# Tuning a nanobody against a LytR/AlgR family response regulator

The target is a LytR/AlgR family response regulator transcription factor from Eubacteriales: MIEIAVCDDDKFTVNYIVNTLTHISKKNNLYINIHTFTSGMEFISNYNPSKSYDIIFLDILLDSLNGIDIAKHIRENNDITKIIFISSSSEYILDGYDVEASNYLIKPLDYEKLNKVFIKAIKSLYNTNSKLLKINQGSKTITLPLSKVLYFEVYNRKVIAILDNSTIEFYSRLSDIEVLISNYNFVRCHRSYLVNVCKISQLSSSEITLNNFAKIPIGKKYINNVENAFFKFIDSI

The starting binder is a 115-residue nanobody: QLQLVESGGGLVQAGGSMRLSCAASRNIDDFIMGWHRQAPGKQRELVAKIFRRFTDYADSVKGRFTISRDNTKNTVYLQMNSLKVEDTAVYYCAAAEGLTGAKYWGQGTQVTVSS

Backbone model:
């Protein structure tokens, strides 16, 4: 699931971007979740650096705030989110470079401009992630960034990848997934569960609590491996 | 809510030994416990960490410092041997439940190593 924010005080522009990205995502078999904001203050009030977006479409000239200042705030929180600026003017292109923007779009927007920039941002996102899992599901291929997966679960001979706001299921064996991603901070904690160590908020002797408050059981034969993986992952307190 | 209280700091001659204690307000078995230190003008650095049977140390203290725990007292210890002037710092006890879980800090105890 690709988490996208769209912030523009012009409601017609927001709706156009949402509809266009939805169409592009369907055409390219991408799973997206879009969050919309119609003011800079609304965006800032809802901004959480602990749960960052993958891509932000951000108007520069907002009613109450400058989009460049919002981007500076994001970068000050060590957030590496892909930022795509939208403006009626080229005046801020150098400022966009200074905050490491992924792209800069000049209004009026159209399908071609948005498609080009969006696909480029998606490709860049996958290139900057540590590992991608490709999943064949019938006639389509799903590319799943491992950094977004909380855990994998087995149910009815299928594997379910659990993300914050979505699930993706496919035919596979959990052991095959485990081998394929063995170097990417996932640990088998149960015969039915494979957990992203990076997403553990609490570890007890019998269960794992994840960032989304999901509770995952720890099988008796897996406890030593889980504890070792957890301890090695936490480099500093 | 977890409260951490350090004790055992003070003045010691170089080459000497000292033991720091960190008393926790409840059971610590599910926490990664650690000692950090901050010397004047320097950034806070991890010294040692412990989780159940697993321990790890900063290279600068390896072989000289030992972290341990007493589960019956909910207490973590830092045994510091062969102390050097460079070990002078405020030492902080810390606890974490995970990367994104709650983190807790003590108020610190001063360790001063005189030449």
């Amino acid at each position: 699931m690709i988490e996208i924010a769209v912030c523009d005080d012009d409601k017609f522009t927001v709706n156009y971007i949402v509809n266009t990205l939805t169409h592009i995502s369907k055409k390219n078999n991408l799973y997206i979740n879009i969050h919309t904001f119609t003011s800079g203050m609304e965006f800032i009030s809802n901004y959480n650096p602990s749960k960052s977006y993958d891509i932000i479409f951000l108007d520069i000239l907002l009613d109450s705030l400058n989009g460049i200042d919002i981007a500076k705030h994001i970068r000050e929180n060590n957030d590496i989110t892909k930022i795509i600026f939208i403006s009626s003017s080229s005046e801020y292109i150098l400022d966009g470079y200074d905050v490491e923007a992924s792209n800069y779009l000049i209004k009026p927007l159209d399908y071609e401009k948005l498609n080009k920039v969006f696909i480029k941002a998606i490709k860049s996102l996958y290139n900057t992630n540590s590992k991608l899992l490709k999943i064949n599901q019938g006639s389509k291929t799903i590319t799943l960034p491992l950094s977004k997966v909380l855990y994998f679960e087995v149910y009815n001979r299928k594997v379910i990848a659990i993300l914050d706001n979505s699930t993706i299921e496919f035919y596979s064996r959990l052991s095959d997934i485990e081998v394929l991603i063995s170097n990417y901070n996932f640990v088998r904690c149960h015969r039915s569960y494979l957990v992203n160590v990076c997403k553990i908020s609490q570890l007890s002797s019998s269960e794992i609590t994840l960032n989304n408050f999901a509770k995952i059981p720890i099988g008796k034969k897996y406890i030593n491996n889980v504890e070792n993986a957890f301890f090695k992952f936490i480099d500093s307190i | 809510q977890l409260q951490l209280v350090e004790s055992g700091g003070g003045l010691v001659q170089a080459g000497g030994s000292m033991r720091l204690s960190c008393a926790a307000s409840r059971n610590i078995d599910d926490f990664i416990m650690g000692w950090h230190r901050q010397a004047p003008g320097k950034q806070r650095e991890l010294v040692a960490k412990i989780f159940r049977r697993f321990t790890d140390y900063a290279d600068s203290v390896k072989g000289r410092f030992t972290i341990s725990r007493d589960n019956t007292k909910n207490t973590v210890y830092l045994q510091m041997n062969s102390l050097k002037v460079e070990d002078t710092a405020v030492y902080y006890c810390a606890a974490a439940e995970g990367l994104t879980g709650a983190k807790y800090w003590g108020q610190g105890t001063q360790v001063t190593v005189s030449s």

Numbering runs sequentially along each chain and follows no antibody scheme. Every structure here, and every gain, loss or tie in binding, is a computed estimate rather than a measurement.

The site lies at the target's C-terminal end. A helix presents the polar N224, E227 and N228, then the aromatic F230, F231 and F233, while loop residues L203, I234 and I237 extend the hydrophobic surface. The starting nanobody meets the helix mainly through CDR2, one of its antigen-binding loops. CDR1 contributes I32, and CDR3 reaches target N211, F233 and I237.

Each step modifies the baseline, meaning the best design so far, and is compared with it.

## Step 1: T55N

Binder T55, in CDR2, only grazes target F231. Given T55N, the variant is expected to bind about as well as the baseline, which stays unchanged.

Asparagine makes the same glancing contact. Exchanging small polar side chains at the edge of an interface probably changes little that the target can sense.

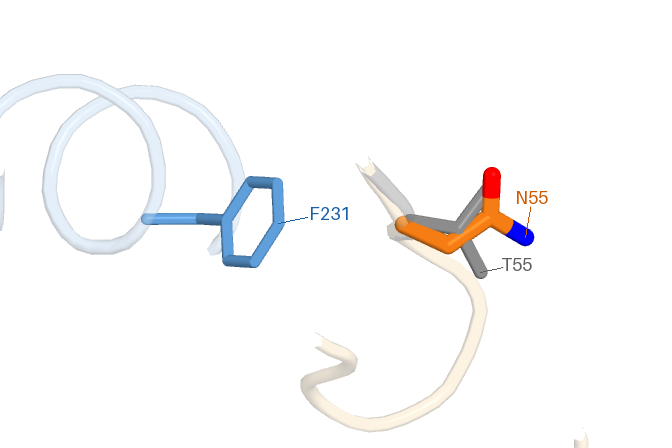
T55N beside target F231, with the old binder laid onto the new pose, the old side chain gray, the new one orange and the target blue. Only one of the repeated predictions is pictured each time, with dashes for its possible hydrogen bonds; the discussion ignores those that don't recur across predictions.

## Step 2: G34E and R53G

Binder G34, in CDR1, lies just within reach of target I237, while R53, in CDR2, hydrogen-bonds to target N224 and forms a salt bridge with E227. From what the model says, G34E with R53G likely diminishes binding. Neither is kept.

The variant has no reliable pose, so its contacts cannot be read. Glutamate may crowd a hydrophobic spot, and glycine cannot replace arginine's polar bonds, but these effects are not separated.

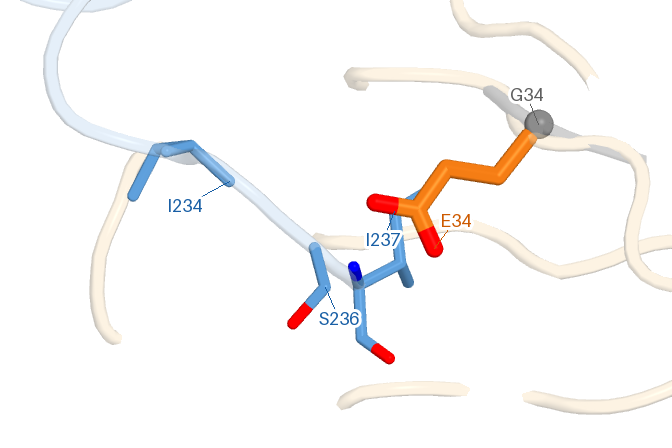
G34E near target I234, S236 and I237, with the variant laid onto the earlier design's pose.

## Step 3: F54L

Binder F54, in CDR2, rests against target E227, N228 and F231. For this binder, F54L is predicted to help binding greatly, and the variant becomes the baseline.

Leucine touches the same residues, and neighboring binder R53 gains a hydrogen bond to target N228. A smaller, more flexible hydrophobic side chain may fit this partly polar stretch of helix better than a rigid ring, leaving the arginine room to settle.

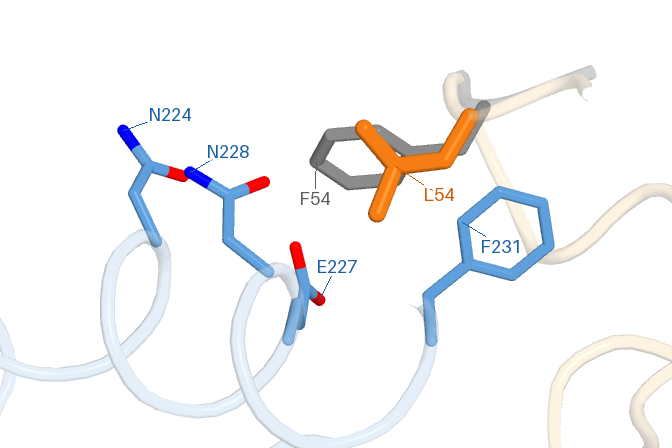
F54L with target N224, E227, N228 and F231.

## Step 4: R52N and R53G

Both of these CDR2 arginines form salt bridges with target E227. Binder R52 also hydrogen-bonds to the target's L203 backbone, while R53 contacts target N224 and N228. The predicted change in binding for R52N with R53G is essentially none, so the baseline stands.

The nanobody, however, adopts a different pose. Its N52 hydrogen-bonds to target N211 and the backbone of C198 and I200, and lies against S201. Binder G53 makes no lasting contact. The tie probably reflects an alternative arrangement, so it does not show that the arginines are dispensable in the original one.

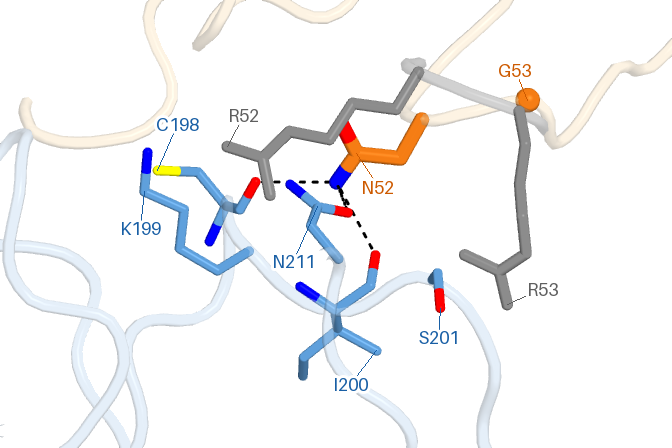
R52N and R53G with target C198, K199, I200, S201 and N211, the old binder laid onto the new pose.

## Step 5: I32L and R53Y

Binder I32 sits against target F230, F231 and I234, and binder R53 engages target N224, E227 and N228. Relative to the baseline, the variant with I32L and R53Y is predicted to bind worse, and it is set aside.

L32 trades target F230 for I237, and Y53 only brushes the arginine's former partners. Binder H36 and A94 gain contact with I237, but R52 loses its bond to the target's L203 backbone. The missing salt bridge at position 53 is a plausible cost, though the reshaped side chain at 32 could also contribute.

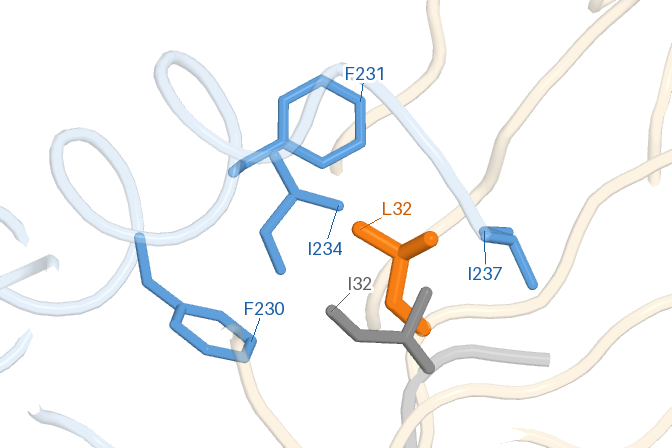
I32L among target F230, F231, I234 and I237.

## Step 6: R52A and L99F

Binder R52 links target L203 and E227, while L99, in CDR3, nestles against target C198, F233 and I234. Given R52A and L99F, the variant is expected to fall far short of the baseline in binding and is dropped.

No dependable pose emerges. Alanine cannot make arginine's polar bonds, and phenylalanine may be too bulky for its site. Either or both could be responsible.

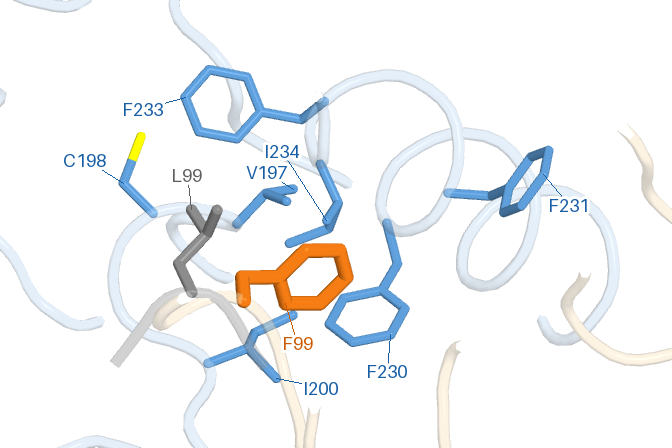
L99F near target C198, I200, F230, F233 and I234, with the variant laid onto the earlier design's pose.

## Step 7: K49W

Binder K49, in CDR2, lies along target F231 and hydrogen-bonds to the backbone of F231 and I234. According to the model, K49W likely weakens binding severely, so lysine stays.

The variant cannot be placed with confidence. Lysine's charged tip suits the backbone carbonyls exposed at the end of a helix, and a bulky, neutral tryptophan probably cannot serve them in the same way.

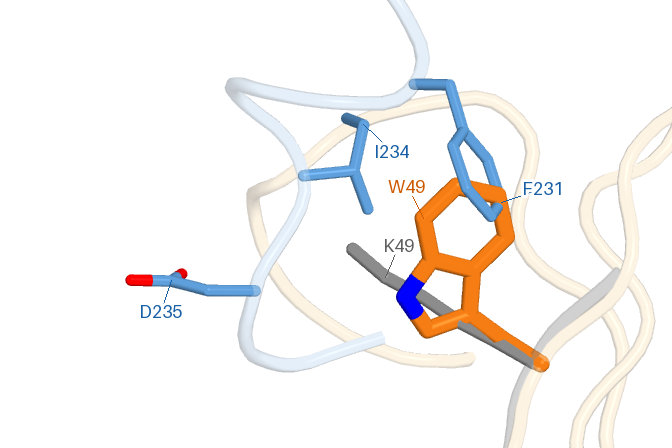
K49W near target F231, I234 and D235, with the variant laid onto the earlier design's pose.

## Step 8: D30N

Binder D30, in CDR1, skims target L203 and S204. In this binder, D30N is computed to be roughly neutral for binding, and the baseline is unchanged.

N30 is just as peripheral, which suggests that the negative charge here matters little.

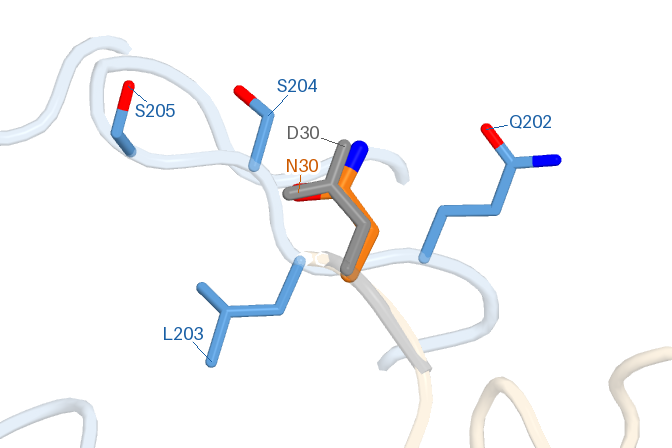
D30N beside target Q202, L203, S204 and S205.

## Step 9: L54I and T55D

Binder L54 contacts target E227, N228 and F231, while binder T55 hardly reaches F231. Compared with the baseline, the variant with L54I and T55D is expected to bind worse. It is not carried forward.

Both new residues keep their predecessors' contacts, but binder R53 loses its salt bridge to target E227 and its hydrogen bond to N228. Binder H36 gains packing and a backbone hydrogen bond with target I237, apparently without compensating. Isoleucine's branching near the backbone might shift the loop, or the added negative charge might draw R53 away.

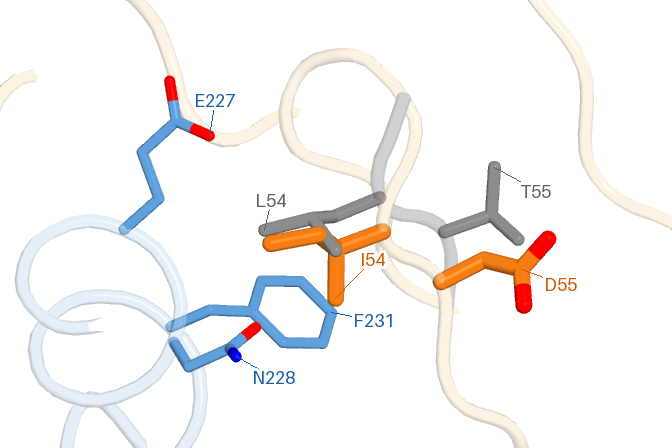
L54I and T55D with target E227, N228 and F231.

## Step 10: K49L

Binder K49, which bonds to the backbone of target F231 and I234, now becomes leucine. The computed effect of K49L is a large decrease in binding, and the baseline holds.

Again there is no trustworthy pose. Leucine is much smaller than tryptophan, so excess bulk alone is unlikely to explain both results. The shared loss of lysine's charged, hydrogen-bonding tip is the simpler inference.

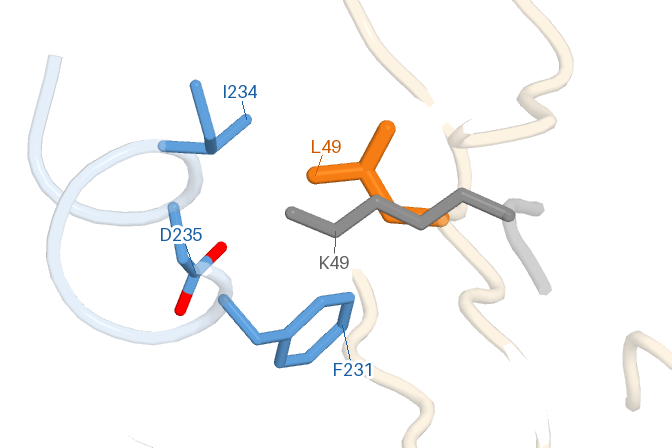
K49L with target F231, I234 and D235.

## Step 11: R52N

Binder R52, the partner of target E227 and the L203 backbone, changes alone this time. Relative to the baseline, R52N is predicted to bind far worse and is discarded.

The model settles on no clear pose. Asparagine is neutral and probably too short to span arginine's partners. The same substitution was tolerated alongside R53G in step 4, perhaps because glycine permitted the alternative pose. A substitution's effect can depend on its neighbors.

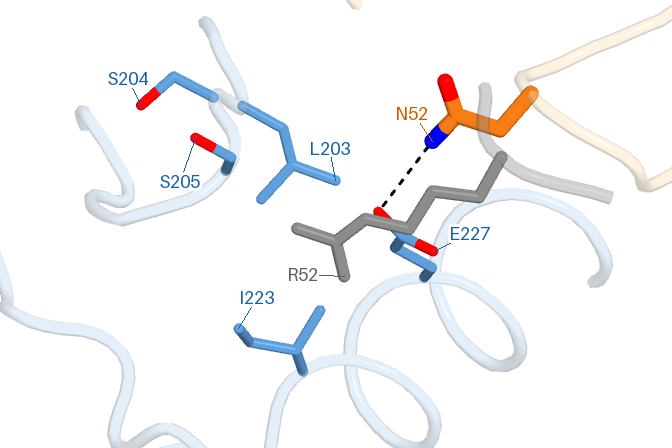
R52N with target L203, S204, S205, I223 and E227.

## Step 12: D30N and I32V

In CDR1, binder D30 lightly touches target L203 and S204, and binder I32 presses on target F230, F231 and I234. Given D30N and I32V, the variant is expected to surpass the baseline in binding, and both substitutions are carried forward.

N30 and V32 keep those partners. Elsewhere, binder K49 gains a salt bridge with target D235, while binder L99 loses touch with target C198 and I234. Because D30N alone was neutral on the same baseline, I32V is the likelier cause, although the pair may cooperate. Trimming one carbon may let the nanobody seat slightly differently over the aromatic patch.

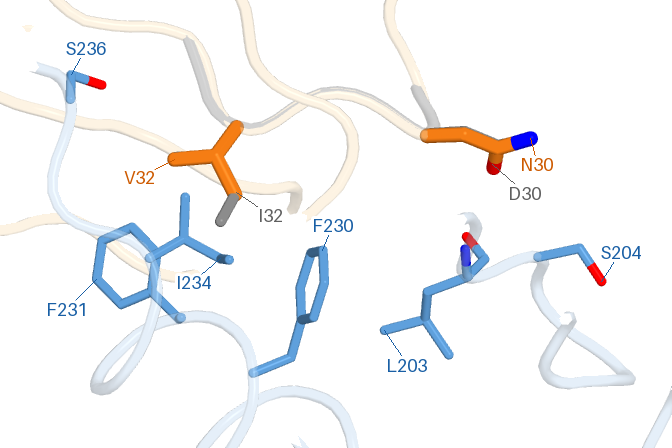
I32V and D30N with target L203, S204, F230, F231 and I234, the old binder laid onto the new pose.

## Step 13: F51Y

Binder F51, in CDR2, is tucked among target L203, E227, F230 and F231. The model indicates that F51Y likely diminishes binding, so phenylalanine remains.

Tyrosine keeps the same neighbors, but binder R52 loses its hydrogen bond to the target's L203 backbone. The added hydroxyl may be awkward in this largely hydrophobic pocket and disturb the adjacent arginine.

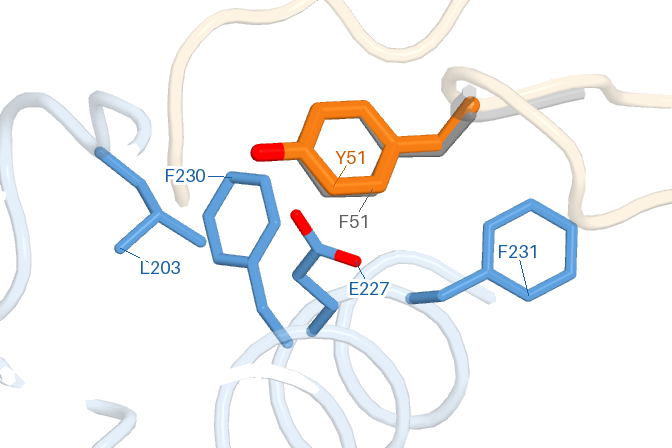
F51Y among target L203, E227, F230 and F231.

## Step 14: L99P

In the current baseline, binder L99 leans only on target F233. For this binder, L99P is predicted to help binding greatly, and it joins the baseline.

Proline contacts target C198, I200, F230, F233 and I234. Next door, binder T100 gives up its hydrogen bond to target N211, but now rests on K199, bonds to that residue's backbone, and pairs backbone to backbone with I200. Proline's compact ring probably fits the hydrophobic hollow while holding CDR3 in a shape that favors these bonds.

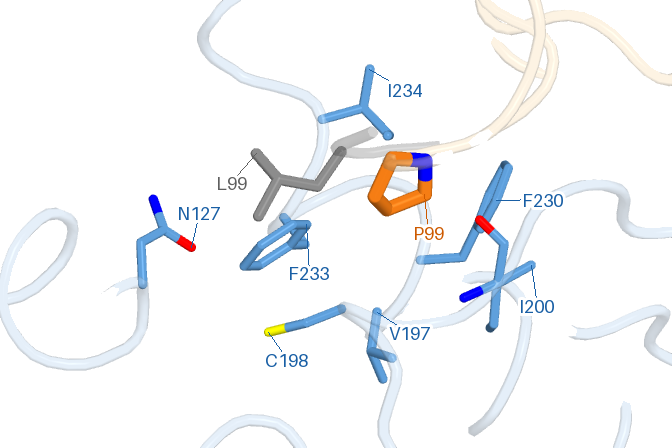
L99P with target residues including C198, I200, F230, F233 and I234.

## The final design

The best design overall carries D30N, I32V, F54L and L99P: QLQLVESGGGLVQAGGSMRLSCAASRNIDNFVMGWHRQAPGKQRELVAKIFRRLTDYADSVKGRFTISRDNTKNTVYLQMNSLKVEDTAVYYCAAAEGPTGAKYWGQGTQVTVSS

It is predicted to bind far better than the starting nanobody, and its interface is modelled with confidence.

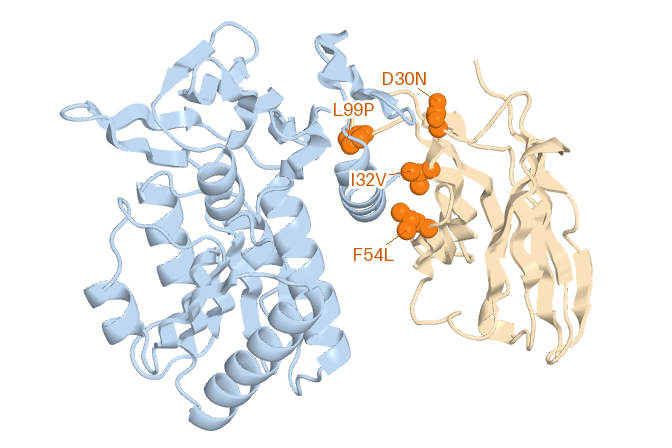
The whole final complex, with the target pale blue, the binder pale orange and the side chains that differ from the start as orange spheres.

## What this target wants from a binder

The predictions favor closely fitted hydrophobic side chains over target F230, F231, F233 and I234. On the binder, that means valine at 32, phenylalanine at 51, leucine at 54 and proline at 99. Binder H36, A94, A96 and W105 also surround target I237 in the final model, though none was varied.

Around this core, they favor long, positively charged binder residues: K49 for the backbone at the helix end and for target D235, and R52 for target E227 and the L203 backbone. Binder R53 also pairs with E227, but was never changed alone. Binder T100 adds hydrogen bonds to the target backbone from K199 to S201, while peripheral positions 30 and 55 tolerate asparagine.

The predictions argue most strongly against hydrophobic replacements for K49 and against shortening R52 while R53 remains. They also disfavor tyrosine at 51 and phenylalanine at 54. G34E, I32L, R53Y, L54I, T55D and L99F deserve caution, but each appeared only in a pair predicted to bind worse, so their individual effects remain unknown.